Student: What are we starting from, and how does it sit?

Target, the MO25-like protein At5g47540 from Pentapetalae: MLLDRSNSAVMTRYVSSRDNLMILMNLLRESSKSIQIEAFHVFKLFAANQHKPLDIVSILVANRSKLLRLFADFKLDKEDEQFEADKAQVVREIATLEPKEGP

Starting nanobody, numbered sequentially rather than by an antibody scheme: QVQLQESGGGLVQAGGSLRLSCAASGSISNSNFLGWYRQAPGKQRELVAAILFFGITLYANSVKGRFTISRDNAANTVYLQMNSLKPEDTAVYYCNVKETRLGGDIYDYWGQGTQVTVSS

Predicted complex (target, then binder):
């Protein structure tokens, strides 16, 4: 997967999309570990967005316990220090995410 | 509603190549997920390759480096170029489009499937 940093405005649009998040969360539950790993690397972009729209926050909060359980079960066959660090950061972000007041 | 039709399957010797095509009845330019799945006899259907939003592509490890997914939005067609084929690639290959529905569920559109058989 290759993300071009010259497309940061486009990337922000994609990580603000409810539909994209829903598809990605579906892929995180695929039976293939390699697909799950690829999906996780894309999911990190949603978690890293510091200006999450209300509907993104709502979906993440509503699915918090499912996501945390999924990540707790998500282990590589061999040790990968960077992967574990990334996973810990994503888990921390999801675990501490606060519901936003709706309109 | 999207209808999907695969083509390009067949019998090929190990080491050979095939190109699968999936023609869609509607525009795929707004689709957030275009994928190829496969199912061998007695096995679960598995995702082989996908194009997501932002042009992101995903591949199963078993095909990475050998298969390439692509799309032609003007032709409303998704392709799977399969190189260096192995007998374990033998399966029915299905084109898939995923769409979100009201209420947040994922709805899958499937083609009829095309058989790929790789002889040793």
């Amino acid at each position: 997967m290759l993300l071009d940093r010259s497309n940061s405005a486009v990337m922000t649009r994609y990580v603000s999309s409810r539909d994209n998040l829903m598809i990605l969360m579906n892929l995180l539950r695929e039976s293939s570990k390699s697909i799950q790993i690829e999906a996780f690397h894309v999911f990190k972009l949603f978690a890293a967005n510091q200006h999450k729209p209300l509907d993104i926050v709502s979906i993440l909060v509503a699915n918090r316990s499912k996501l945390l359980r999924l990540f707790a079960d998500f282990k590589l066959d061999k040790e990968d220090e960077q992967f574990e660090a990334d996973k810990a950061q994503v888990v921390r972000e999801i675990a501490t995410l606060e519901p936003k007041e709706g309109p | 509603q999207v209808q999907l039709q695969e083509s390009g399957g067949g019998l090929v010797q190990a080491g050979g190549s095939l190109r699968l095509s999936c023609a869609a009845s509607g525009s795929i330019s707004n689709s957030n997920f275009l994928g190829w799945y496969r199912q061998a006899p007695g096995k679960q259907r598995e995702l082989v390759a996908a194009i997501l939003f932002f042009g992101i592509t995903l591949y199963a490890n078993s095909v990475k480096g050998r298969f390439t997914i692509s799309r032609d939005n003007a032709a409303n067609t998704v392709y799977l170029q399969m190189n260096s084929l192995k007998p374990e690639d033998t399966a029915v290959y299905y084109c898939n489009v995923k769409e979100t529905r009201l209420g947040g569920d994922i709805y899958d559109y499937w083609g009829q499937g095309t058989q790929v058989t790789v002889s040793s």

Tutor: It lies against a largely helical surface. In CDR2, F53 and F54 flank target Y14, while L58 rests on target E38. F33 of CDR1 and I106 of CDR3 meet around target I23. Binder N32 and T100 hydrogen-bond to target N20 and D19, respectively, and framework K64 forms a salt bridge with target E38. All structures and binding effects here are computed, and none has been tested experimentally.

Student: What does F54Y do in CDR2?

Tutor: Predicted affinity is essentially unchanged. Tyrosine keeps target V10 and Y14 and hydrogen-bonds to R13, but gives up L3 and M11, while binder F53 leaves target V42 and F46. Gains and losses may cancel, and the parent sequence stays.

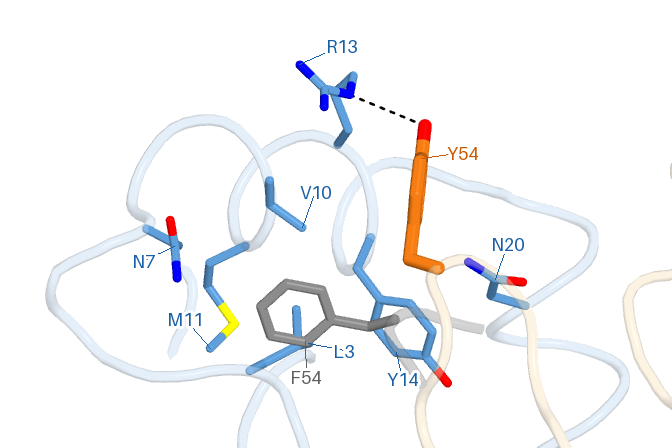
F54Y near target V10, R13 and Y14, with the old side chain gray, the new one orange and target residues blue. In every panel, a dashed line is a polar contact in that particular model; the discussion ignores those that don't recur across predictions.

Student: And K98R in CDR3?

Tutor: Computed binding goes down. The lysine only grazes target I23, N26 and L27, and the arginine variant has no reliable placement. The charge is conserved, so the bulkier guanidinium group may be the difficulty.

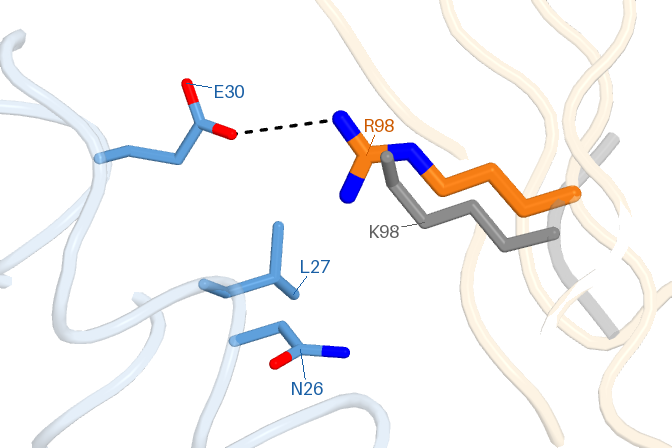
K98R beside target N26, L27 and E30.

Student: What about F53I/T100V?

Tutor: Predicted affinity increases, and this becomes the parent sequence. Isoleucine at 53 keeps target Y14 but drops N20, V42 and F46. Valine at 100 replaces threonine's hydroxyl with a methyl, losing the hydrogen bond to target D19 but packing against D19, M22 and I23. That plausibly suits the nonpolar patch, though neither mutation can be credited alone.

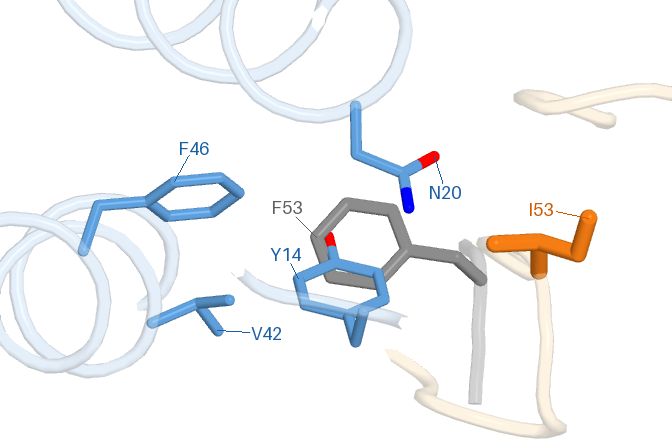
F53I with target Y14, N20, V42 and F46.

Student: How does K98R fare on this parent?

Tutor: It is strongly disfavored by the calculation. Lysine now lies against target I23, a fit that arginine may disturb, but the variant's pose is too uncertain to tell.

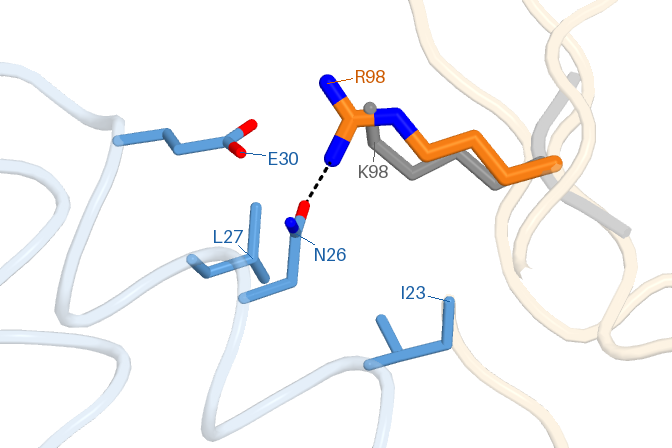
K98R near target I23, N26, L27 and E30.

Student: What happens with Y59L/I106H?

Tutor: Computed binding drops sharply. Y59 in CDR2 only brushes target I35 and E38, whereas I106 packs against target I23 and N26. A polar histidine might suit that spot poorly, but with paired mutations and no dependable pose, the cause stays open.

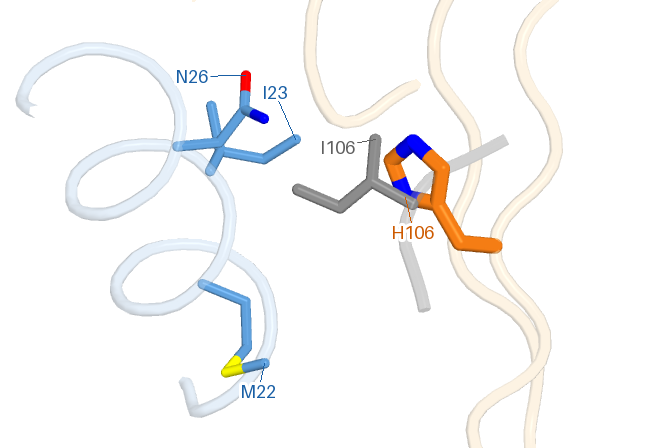
I106H by target M22, I23 and N26, with the variant overlaid on the parent's pose.

Student: And L58S in CDR2?

Tutor: We expect a much weaker binder, with no convincing placement. Leucine rests against target E38. Glutamate has a nonpolar stem beneath its charge, and serine is probably too short to cover it.

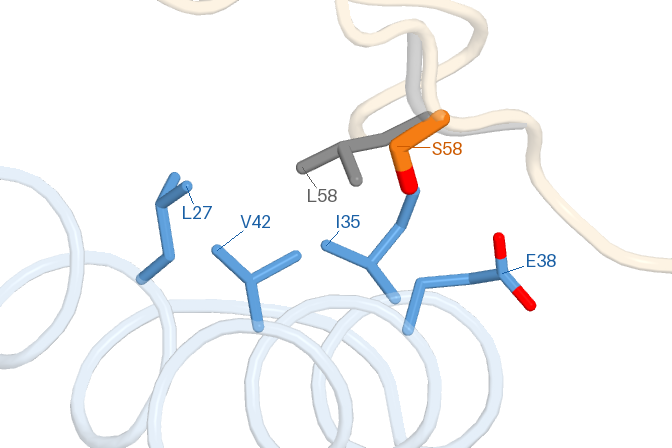
L58S among target L27, I35, E38 and V42, with the variant overlaid on the parent's pose.

Student: What does V100L do?

Tutor: Predicted affinity decreases. Leucine still reaches target D19 and M22 but loses I23. Both side chains are hydrophobic, so shape seems to matter: valine branches nearer the backbone.

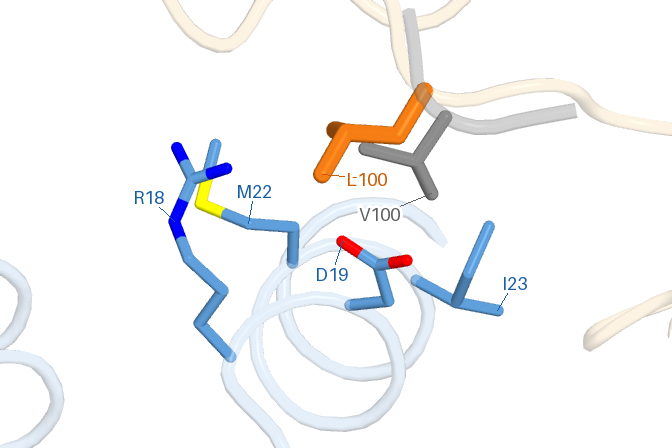
V100L with target R18, D19, M22 and I23.

Student: How about L102I, further along CDR3?

Tutor: Computed binding stays about level, so the parent sequence is kept. Leucine only skims target R18 and isoleucine makes no lasting contact, so there seems little to lose.

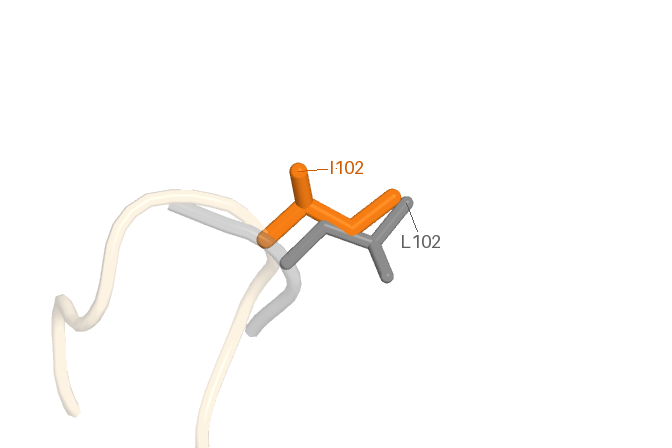
L102I, with no target residue close enough to be drawn.

Student: And L102W?

Tutor: The calculation disfavors it, and the pose becomes uncertain. Leucine's faint contact with target R18 doesn't explain this; perhaps the large indole disturbs the loop.

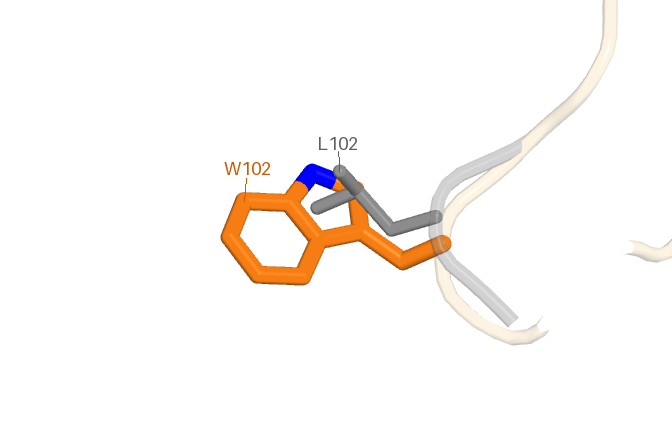
L102W, with no target residue within drawing range.

Student: What does F54Y do alongside I53 and V100?

Tutor: This variant is expected to be a stronger binder and becomes the parent sequence. Either ring packs against target V10, R13 and Y14. The additions are elsewhere: binder N32 meets target I23, and the backbone of binder R101 hydrogen-bonds to target R18.

Student: Why does the outcome differ from before?

Tutor: Possibly because phenylalanine has already left target L3 and M11 in this background, so tyrosine has nothing to surrender there.

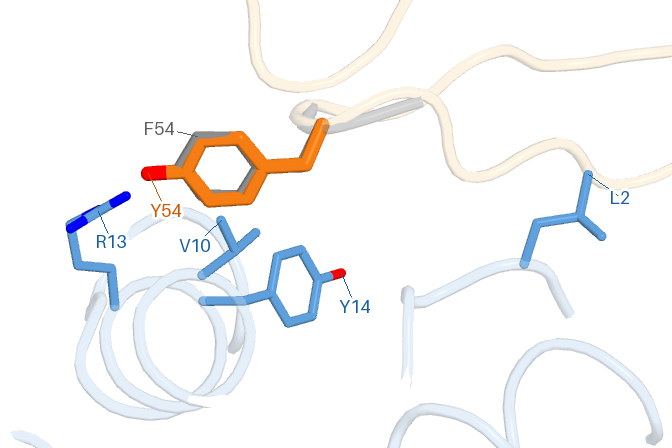
F54Y beside target L2, V10, R13 and Y14.

Student: What about T57A/V100L?

Tutor: Predicted affinity falls steeply, and no trustworthy pose emerges. T57 in CDR2 has only glancing contact with target M1 and E38, while V100 sits against target D19, M22 and I23. V100L alone was disfavored on the previous parent, but alanine's share can't be separated.

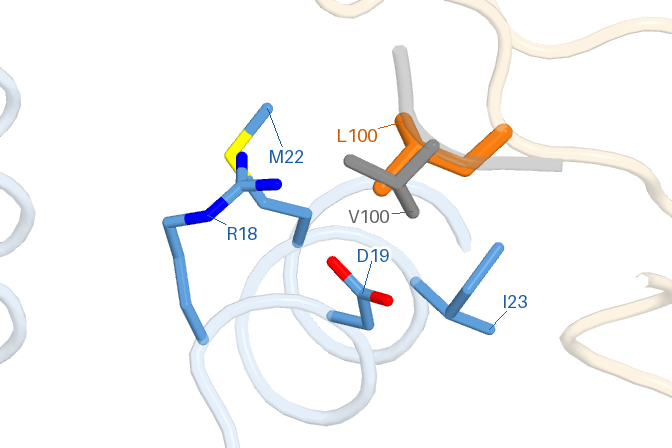
V100L near target R18, D19, M22 and I23.

Student: And Y59F/I106L?

Tutor: Computed binding goes down. Position 59 remains at the fringe of target S34, I35 and E38, while leucine at 106 keeps target N26 but loses I23. Binder K98 and V100 also leave that isoleucine, and R101 loses its backbone bond to target R18. This suggests CDR3 loosens, although either mutation could contribute.

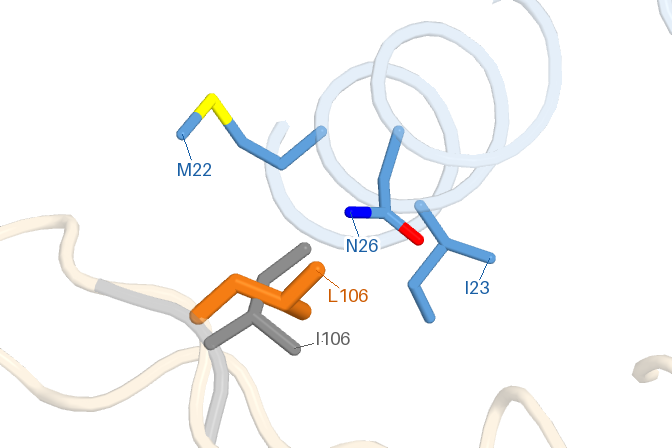
I106L with target M22, I23 and N26.

Student: What does K98R do with Y54 present?

Tutor: The variant is expected to be a far weaker binder. Lysine again lies against target I23, and arginine again leaves the placement unresolved. Keeping the positive charge is apparently not enough.

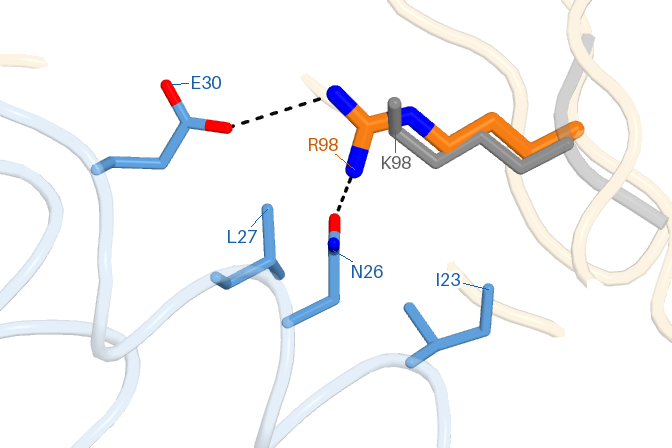
K98R alongside target I23, N26, L27 and E30.

Student: How does V100E fare?

Tutor: It is heavily disfavored by the calculation. Glutamate would bring a negative charge beside target D19 and the nonpolar M22 and I23, where valine packs. Repulsion and the cost of shedding water are plausible causes, but there is no reliable pose to confirm them.

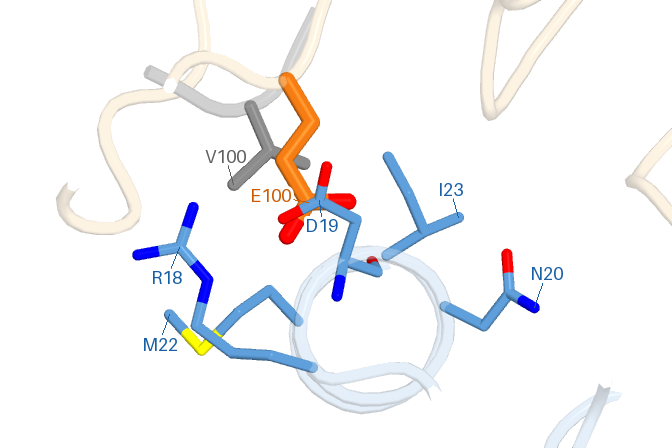
V100E by target R18, D19, M22 and I23, with the variant overlaid on the parent's pose.

Student: And R101G, next door?

Tutor: Predicted affinity increases, making this the parent sequence. The hydrogen bond to target R18 comes from the backbone, so glycine keeps it, although binder Y37 loses one to target E30. The contacts don't explain the gain. Glycine may relax the loop, or removing a positive charge may ease its approach to that target arginine.

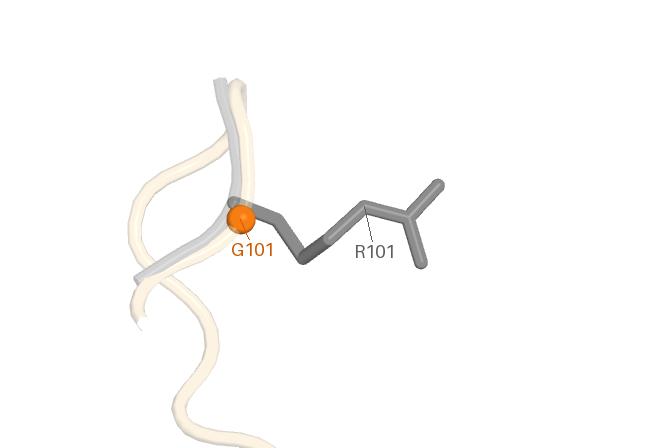
R101G, with no target residue near enough to be drawn.

Student: What does I106F do?

Tutor: Computed binding declines. In this parent, isoleucine packs against target M22 and N26. Phenylalanine keeps N26 but exchanges M22 for I23, so a flat ring may fit less well than a compact branched chain.

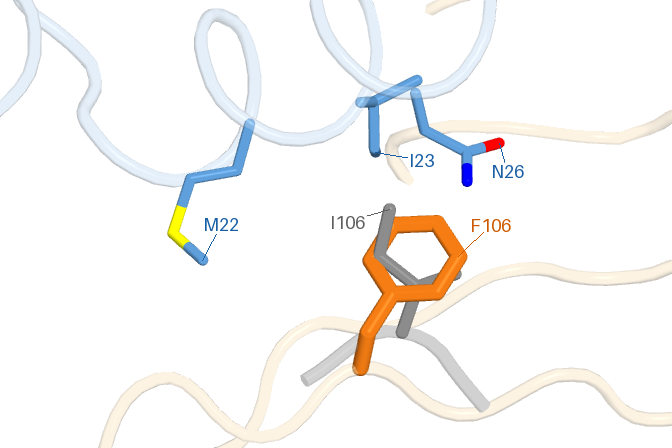
I106F beside target M22, I23 and N26.

Student: And V100K?

Tutor: Predicted affinity decreases greatly. Lysine touches target D19 without forming a salt bridge, and it loses M22 and I23. Binder G101 and L102 lose their backbone bonds to target R18, and framework N61 no longer packs on target S34. Opposite charge seems a poor substitute for valine's fit.

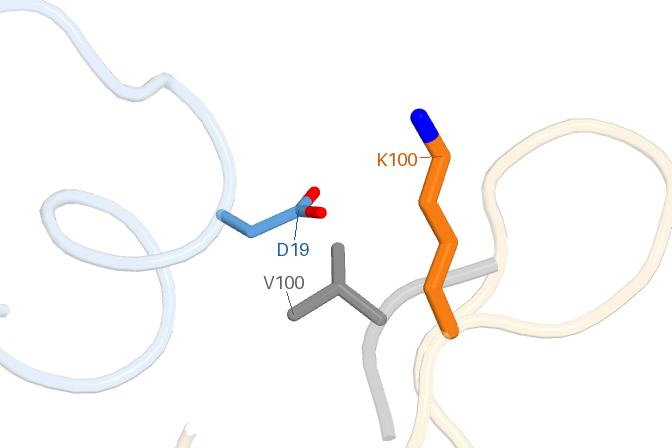
V100K near target D19, with the parent overlaid on the variant's pose.

Student: Which design comes out best overall?

Tutor: The one carrying F53I/F54Y/T100V/R101G. It is expected to be a much stronger binder than the start, and its interface is modeled with confidence.

Final sequence: QVQLQESGGGLVQAGGSLRLSCAASGSISNSNFLGWYRQAPGKQRELVAAILIYGITLYANSVKGRFTISRDNAANTVYLQMNSLKPEDTAVYYCNVKEVGLGGDIYDYWGQGTQVTVSS

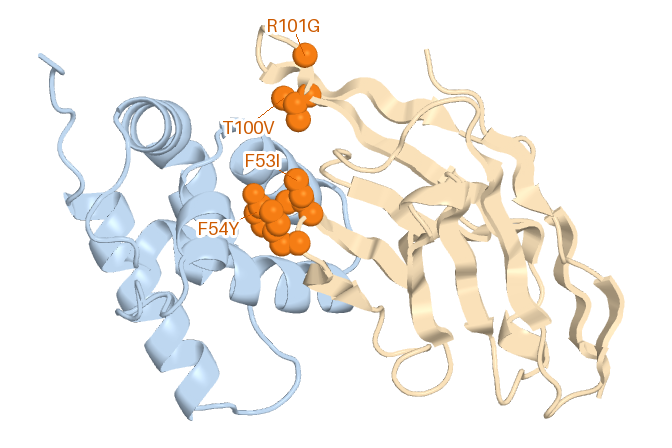
The whole final complex, with the target pale blue, the binder pale orange and side chains that differ from the start as orange spheres.

Student: So what does this target want from a binder?

Tutor: The predictions favor close packing in two areas. Around target Y14, CDR2 supplies I53, I56 and an aromatic ring at 54, where tyrosine is preferred once I53 and V100 are present. Along target D19, M22, I23 and N26, CDR3 does best with compact branched side chains, V100 and I106, beside the slender K98. Glycine is favored at 101, where the backbone, like that of L102, bonds to target R18.

The predictions also favor keeping L58 against target E38. Binder N32, F33 and the framework contacts, including K64's salt bridge, persist but were never varied. What the calculations disfavor is arginine at 98, leucine or either charge at 100, serine at 58, tryptophan at 102 and phenylalanine at 106.